# A nanobody against a DUF1433 protein from Listeria booriae

Target, the DUF1433 domain-containing protein (possibly one domain of it): MHNKNVEEEAYWDKQKERITLFLKYNYEGVDKITFEDTYKLPTGTVGIDGYVNDDKELDFSADIDSGMNFEAGGSTSAKLADMSKKEYRVKKKTVSDILKENNSINN

Starting nanobody (VHH): QVQLQESGGGLVQPGGSLRLSCSASGSLTIILLGGWYRQALGKQRELVANIVSDDNTIYIDSVKGRFTISRDNAKNMVYLQMNSLKPEDTAVYFCNAGVLLSPKGTEVELYWGQGTQVTVSS

Predicted complex (target, then binder):
Amino acid sequence: MHNKNVEEEAYWDKQKERITLFLKYNYEGVDKITFEDTYKLPTGTVGIDGYVNDDKELDFSADIDSGMNFEAGGSTSAKLADMSKKEYRVKKKTVSDILKENNSINN
Amino acid sequence: QVQLQESGGGLVQPGGSLRLSCSASGSLTIILLGGWYRQALGKQRELVANIVSDDNTIYIDSVKGRFTISRDNAKNMVYLQMNSLKPEDTAVYFCNAGVLLSPKGTEVELYWGQGTQVTVSS
């Protein structure tokens, strides 16, 4: 018998790790991430709100399609968007893209 | 409060090996996104390697095939095995990690260690 609360905590721990990776690789100056409320949309999309660097004006919503893991969905405040790395201001790297670059053979 | 401490640096000849270790203090911490950066004299700090969820790893091209990052979450440790060292690997090496501050933590903080010197000289 497995514990439903443990499975839900493990799911969100995994998504928090993925969101942290996403913010670290796409934005400059991210030193701390605070996760706030989770939410569920009528479409089945789930997500979590948060902000960075103890500044609630640097806020984000991270959206996750039903049954999936976080990639790049959601929105950021204009102030957080201004922290985008130059090469990613228009298009952010997804978590899968970041991990794919890591798995390339280069021996 | 969490602290990261590096160890394992030192002086080594070209072609030699060193293993760097990074420990996180605190019994209620979980290390995420463990990584190693380096800063050579007069240069900017640069990424060397990151270990991410599910033990996937990221390396810069200049160290691929020579360096291996790993972690042991039970011991709150991140490691960097450095083989086939070259003079251009000489730098202060810094551990960097995201840390959840409790099992139910709402915060991930990114911490830096104080650095450990690696010197590769002929």

The site combines a helical face, carrying target K16, E17, T20, L21, K24 and Y25, with an exposed edge from D31 to F35 and a patch around I98 and L99. Binder CDR1 and CDR2 sit against the helical face and the patch, while CDR3 pairs its backbone with the edge like an extra β-strand. Numbering runs sequentially along each chain, not by an antibody scheme.

Every reported effect rests on a model's assessment of a predicted interface, so structures and outcomes alike are computed, not measured. Each design modifies the incumbent, the best design so far, and is compared with it.

## CDR3 and its neighbouring loops

The first design changes L to R at position 32 in CDR1 and T to V at position 106 in CDR3, and it ranks lower. In the incumbent, binder L32 rests against target E17, and binder T106 forms a backbone hydrogen bond with target F35. Arginine might seem a natural partner for glutamate, but the variant has no reliable pose, and neither change can be singled out.

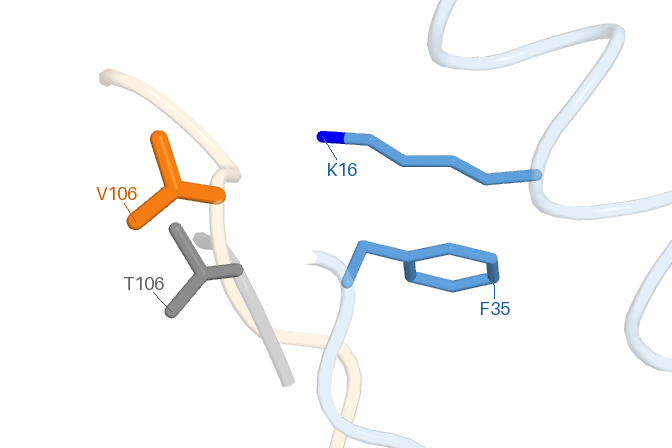
T to V at position 106, with the old side chain in gray, the new one in orange, and target K16 and F35 in blue. These views use one predicted model apiece and draw its polar contacts as dashes; only those that persist from model to model count as bonds in the text.

Changing V to E at position 108 is predicted to destabilize the complex. Binder V108 pairs its backbone with target I33, whereas the glutamate variant cannot be placed with confidence. A charge is probably costly here, and glutamate also favors strands less than β-branched valine does.

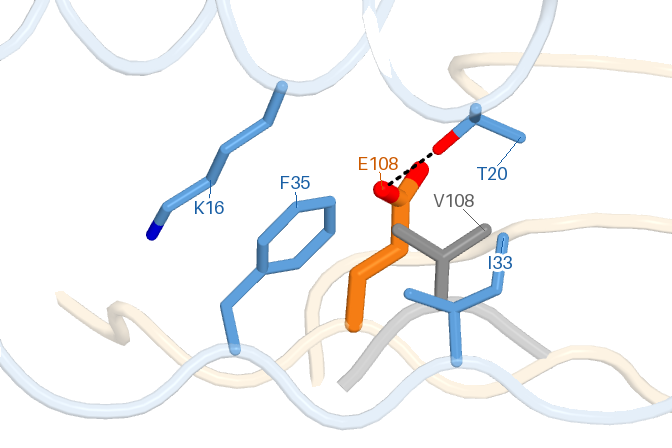
V to E at position 108, with target K16, T20, I33 and F35.

With V to I at position 108, the ranking is essentially unchanged. Binder I108 keeps the backbone bond to target I33 and leans on target T20 and F35, while binder S53 gains a hydrogen bond to target E17. Another nonpolar, β-branched residue seems to fit, but its extra contacts bring no clear advantage, and valine stays.

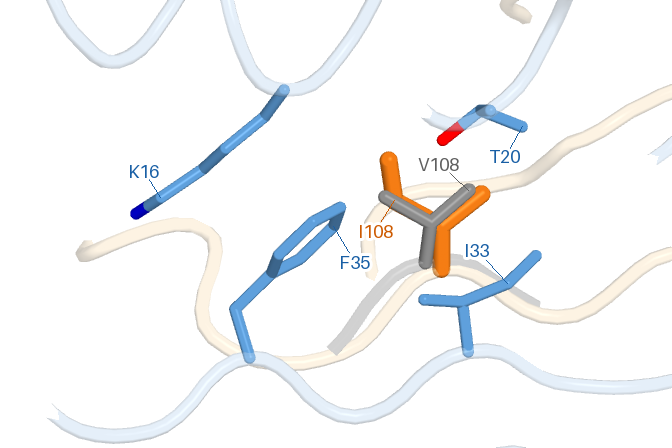
V to I at position 108, with target K16, T20, I33 and F35.

L to K at position 110 comes out behind in the prediction. Binder L110 both lies against target D31 and bonds to its backbone. Lysine could in principle pair with that aspartate, yet no dependable pose emerges. Lost nonpolar bulk, or a positive charge near target K24, may be responsible.

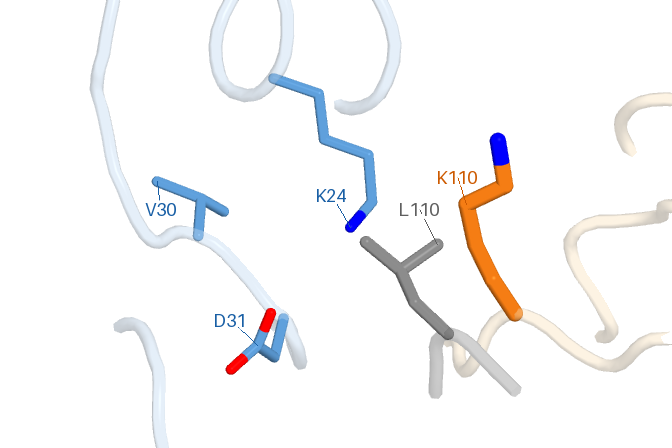
L to K at position 110, with target K24, V30 and D31.

Combining T to A at position 57 in CDR2 with L to S at position 110 gives a predicted loss. Binder T57 has a backbone hydrogen bond to target N102, and L110 sits on target D31. Both replacements are smaller and might loosen these separate footholds, but the uncertain pose leaves their shares unknown.

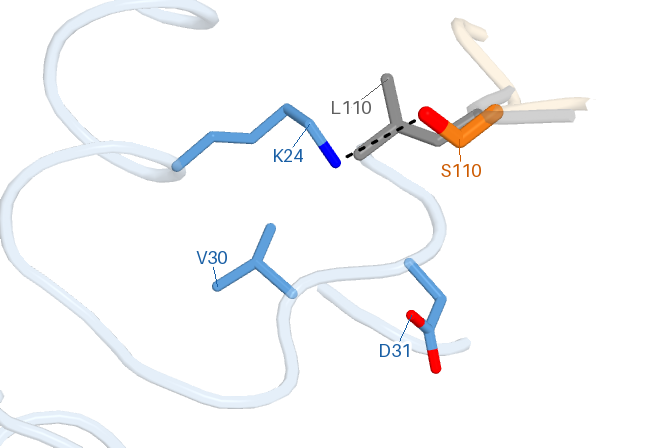
L to S at position 110, with target K24, V30 and D31.

The next design, E to S at position 109 with L to G at position 110, ranks lower. Binder E109 lies along target K32 and forms a salt bridge with it. Serine gives up that charge, while glycine removes the side chain beside target D31 and makes the strand more flexible. Either could explain why the model settles on no clear arrangement.

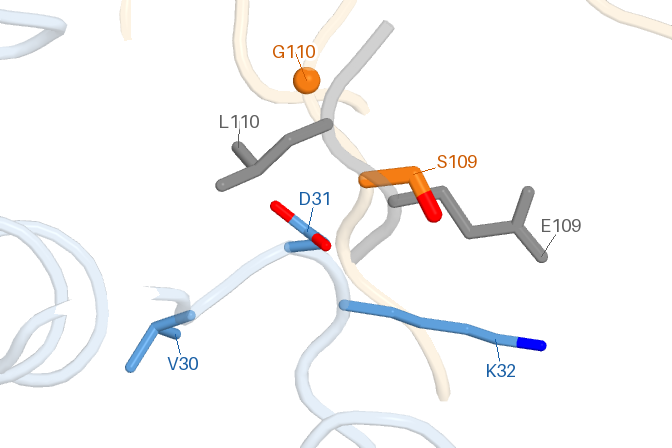
E to S at position 109 and L to G at position 110, with target V30, D31 and K32.

## CDR2 near target L99, and the flanking loops

N to R at position 56 is predicted to boost binding. Binder N56 only grazes target L99 and N102, whereas R56 settles against L99, suggesting that arginine's long aliphatic stem helps cover the leucine. The hydrogen bond from binder S53 to target E17 also appears, although it brought no benefit in the I108 design. The R56 design becomes the incumbent.

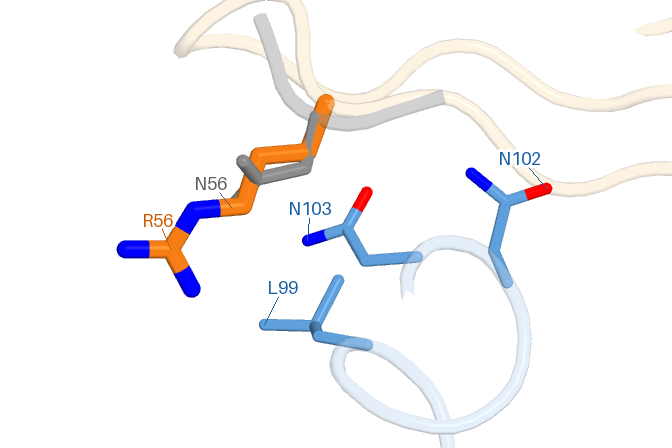
N to R at position 56, with target L99, N102 and N103.

Pairing L to R at position 32 with V to S at position 108 produces a large predicted loss. In this incumbent, binder L32 touches target E17, and V108 rests on target F35 while bonding to the I33 backbone. The variant has no trustworthy pose. Serine would offer F35 little nonpolar surface, but R32 also featured in an earlier loss, so the cause is unresolved.

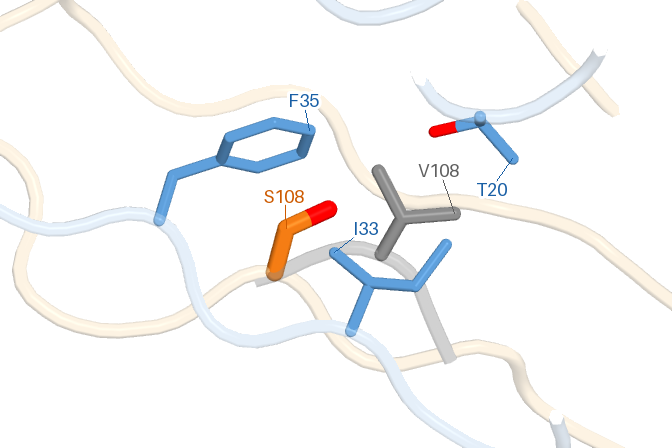
V to S at position 108, with target T20, I33 and F35.

On its own, T to A at position 57 is predicted to diminish binding. Binder T57 now only brushes target N102, so its contacts do not explain why the alanine variant lacks a convincing pose. Threonine's β-branched shape may help hold CDR2 in place.

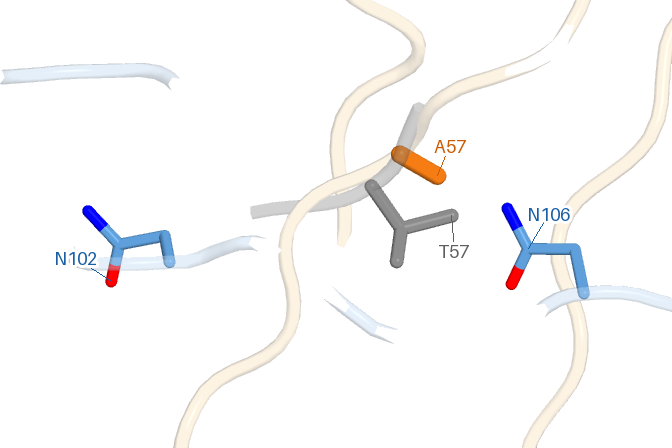
T to A at position 57, with target N102 and N106.

I to A at position 58 in CDR2, together with G to N at position 98 in CDR3, comes out ahead in the prediction. Binder I58 lies against target Y25 and N102; in the shifted pose, A58 meets target N103. Binder G98 has no persistent contact, but N98 touches target K24 and hydrogen-bonds to it, an amide oxygen being a good acceptor for lysine.

Binder R71 regains a starting salt bridge with target E17. Meanwhile, binder L47 and N50 lose their contacts with target Y25, and binder S53 loses a backbone bond to E17. The new bond to K24 is a plausible benefit, though the smaller residue at 58 could matter too. Both changes carry forward.

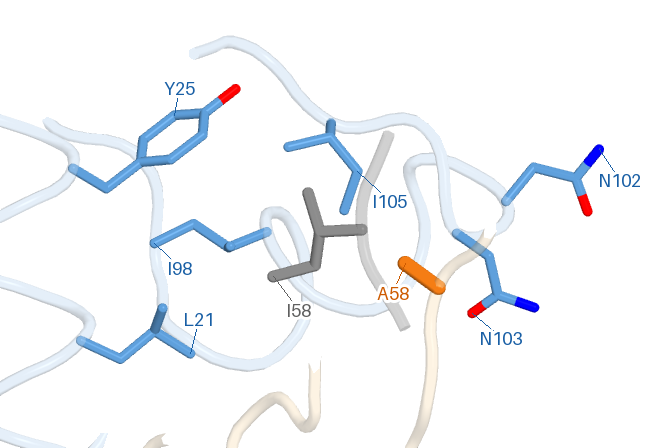
I to A at position 58, with target Y25, I98, N102 and N103.

## The helical face and the strand edge

A design with I to F at position 30 in CDR1 and G to L at position 105 in CDR3 ranks far lower. Binder I30 scarcely reaches target D13, and G105 makes a backbone hydrogen bond to target K16. Glycine permits turns that leucine resists, and phenylalanine adds bulk near an acidic residue. With no credible pose, both explanations remain conjecture.

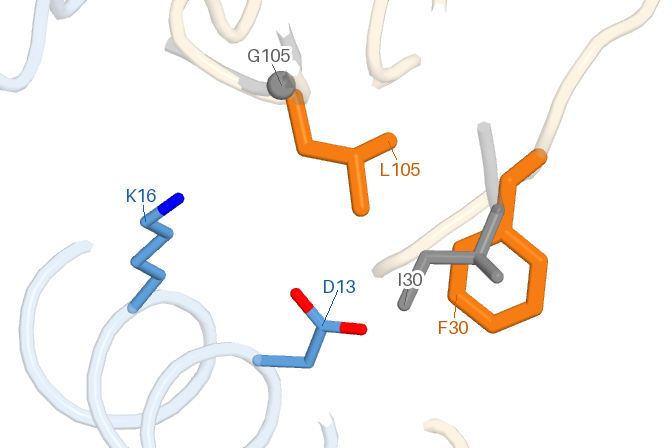
I to F at position 30 and G to L at position 105, with target D13 and K16.

D to H at position 54 in CDR2, alongside T to S at position 106, is predicted to destabilize the complex severely. Histidine removes the negative charge behind the salt bridge from binder D54 to target R18. Serine could still bond to the target F35 backbone, but favors strands less than threonine. The variant's placement is unreliable, and the two effects cannot be separated.

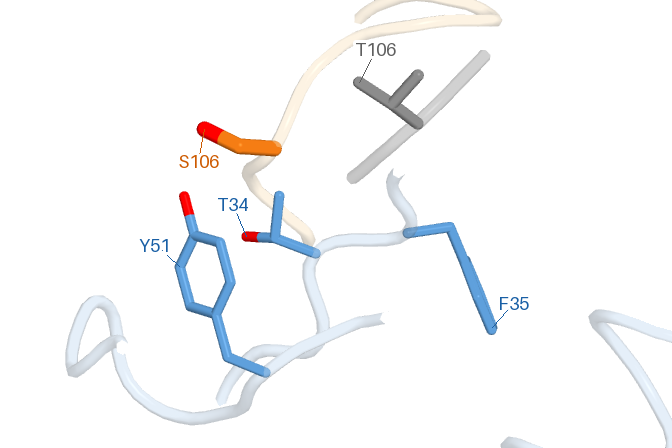
T to S at position 106, overlaid on the earlier pose, with target T34, F35 and Y51.

L to P at position 33 in CDR1 with L to M at position 110 falls behind in the prediction. Binder L33 covers target T20 and L21, while P33 only skims E17. Binder L110 has by now become loosely engaged with target K24 and D31; flexible, nonpolar M110 contacts both, adds V30 and bonds to the D31 backbone.

As the pose moves, binder Y37, N50 and S53 gain contacts with the helical face. However, binder V52 leaves target L21, N98 no longer rests on target K24, and the R71 salt bridge breaks. Proline's backbone constraint may drive the loss, but it is not tested alone.

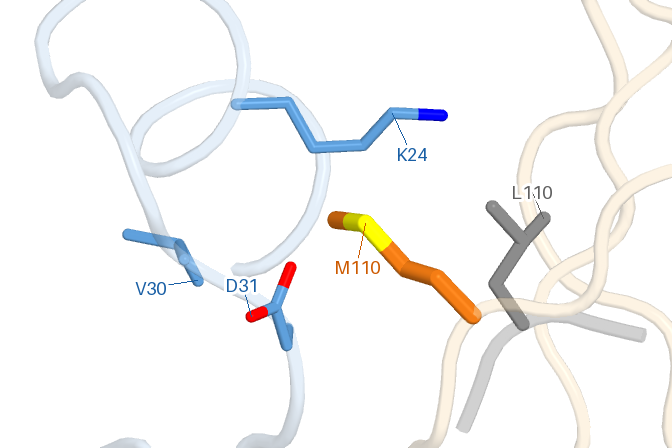
L to M at position 110, with target K24, V30 and D31.

The prediction drops sharply for L to N at position 33 with A to H at position 58. Asparagine puts a polar group where binder L33 meets target T20 and L21, and histidine adds a ring where A58 meets target N103. A polarity mismatch or crowding is possible, but no firm pose is available to distinguish them.

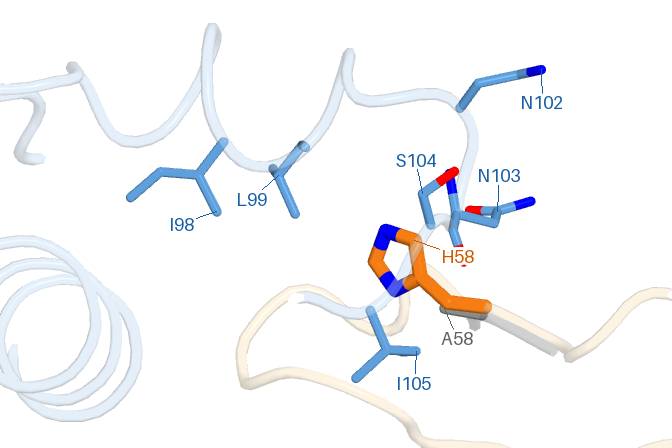
A to H at position 58, overlaid on the earlier pose, with target I98, L99, N102 and N103.

L to Q at position 32 plus V to L at position 52 in CDR2 yields a large predicted gain. Binder L32 rests on target E17, which Q32 hardly touches. Binder V52 contacts target L21 and L99, and the longer L52 keeps both while reaching E17.

The nanobody shifts, bringing its framework residues Y37 and L47 onto target K24, and Q44 onto target E28. Binder L33 leaves target T20 and L21, and R71 loses its salt bridge, so neither interaction is indispensable. Better filling by L52 and wider framework contact are plausible reasons, though Q32 may help permit the shift. The incumbent now includes both changes.

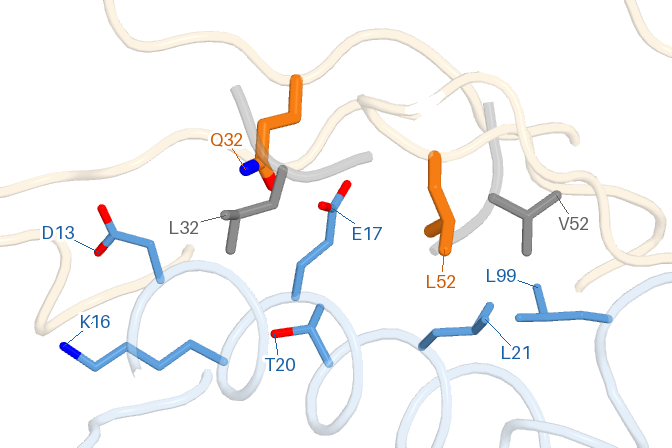
L to Q at position 32 and V to L at position 52, with target E17, L21 and L99.

## CDR2 between target R18 and N103

R to E at position 56 with T to V at position 57 leaves the prediction about level. Binder E56 touches target L99 as R56 does, without placing a positive charge near target R18. Binder V57 trades the hydrogen bonds from T57 to target N103 for contact with N102, and binder Q44 leaves target E28. The effects may offset, or a long side chain at 56 and β-branching at 57 may suffice. The incumbent stays.

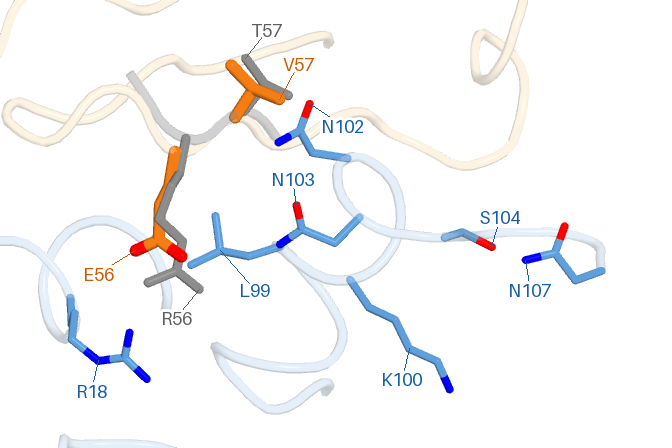
R to E at position 56 and T to V at position 57, with target R18, L99, N102 and N103.

## What this target wants from a binder

The best design carries Q32, L52, R56, A58 and N98. It ranks far higher than the start, with a confidently predicted interface.

Final nanobody: QVQLQESGGGLVQPGGSLRLSCSASGSLTIIQLGGWYRQALGKQRELVANILSDDRTAYIDSVKGRFTISRDNAKNMVYLQMNSLKPEDTAVYFCNANVLLSPKGTEVELYWGQGTQVTVSS

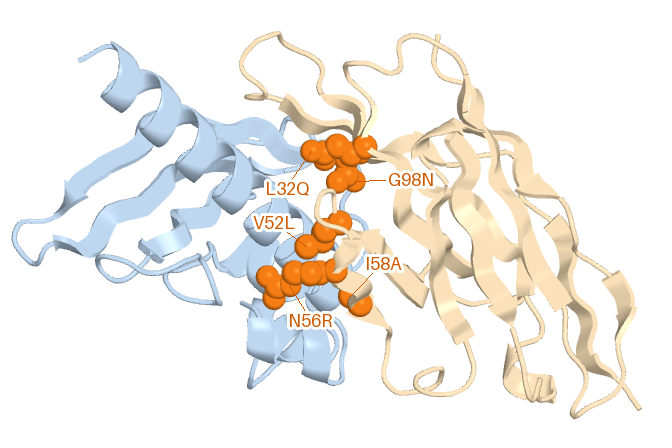
The final complex, with the target in pale blue, the binder in pale orange and the changed side chains as orange spheres.

The predictions favor a CDR3 strand whose positions 106, 108 and 110 pair with the backbone of target F35, I33 and D31. Position 108 suits valine or isoleucine, and 110 appears to suit a sizeable nonpolar side chain.

On the helical face, the best model surrounds target K24 with hydrogen-bonding asparagines at binder 50, 96 and 98, supported by Y37, L47 and L110. In CDR2, it favors leucine at 52 across target L21 and L99, a long side chain at 56, β-branching at 57 and perhaps a small residue at 58. Of the retained changes, only R56 is tested alone.

The predictions argue against glutamate at 108, lysine at 110 and alanine at 57, each a loss by itself. Arginine at 32, proline or asparagine at 33, very small residues at 110, and replacing D54, G105 or T106 warrant caution, though that evidence comes only from paired changes.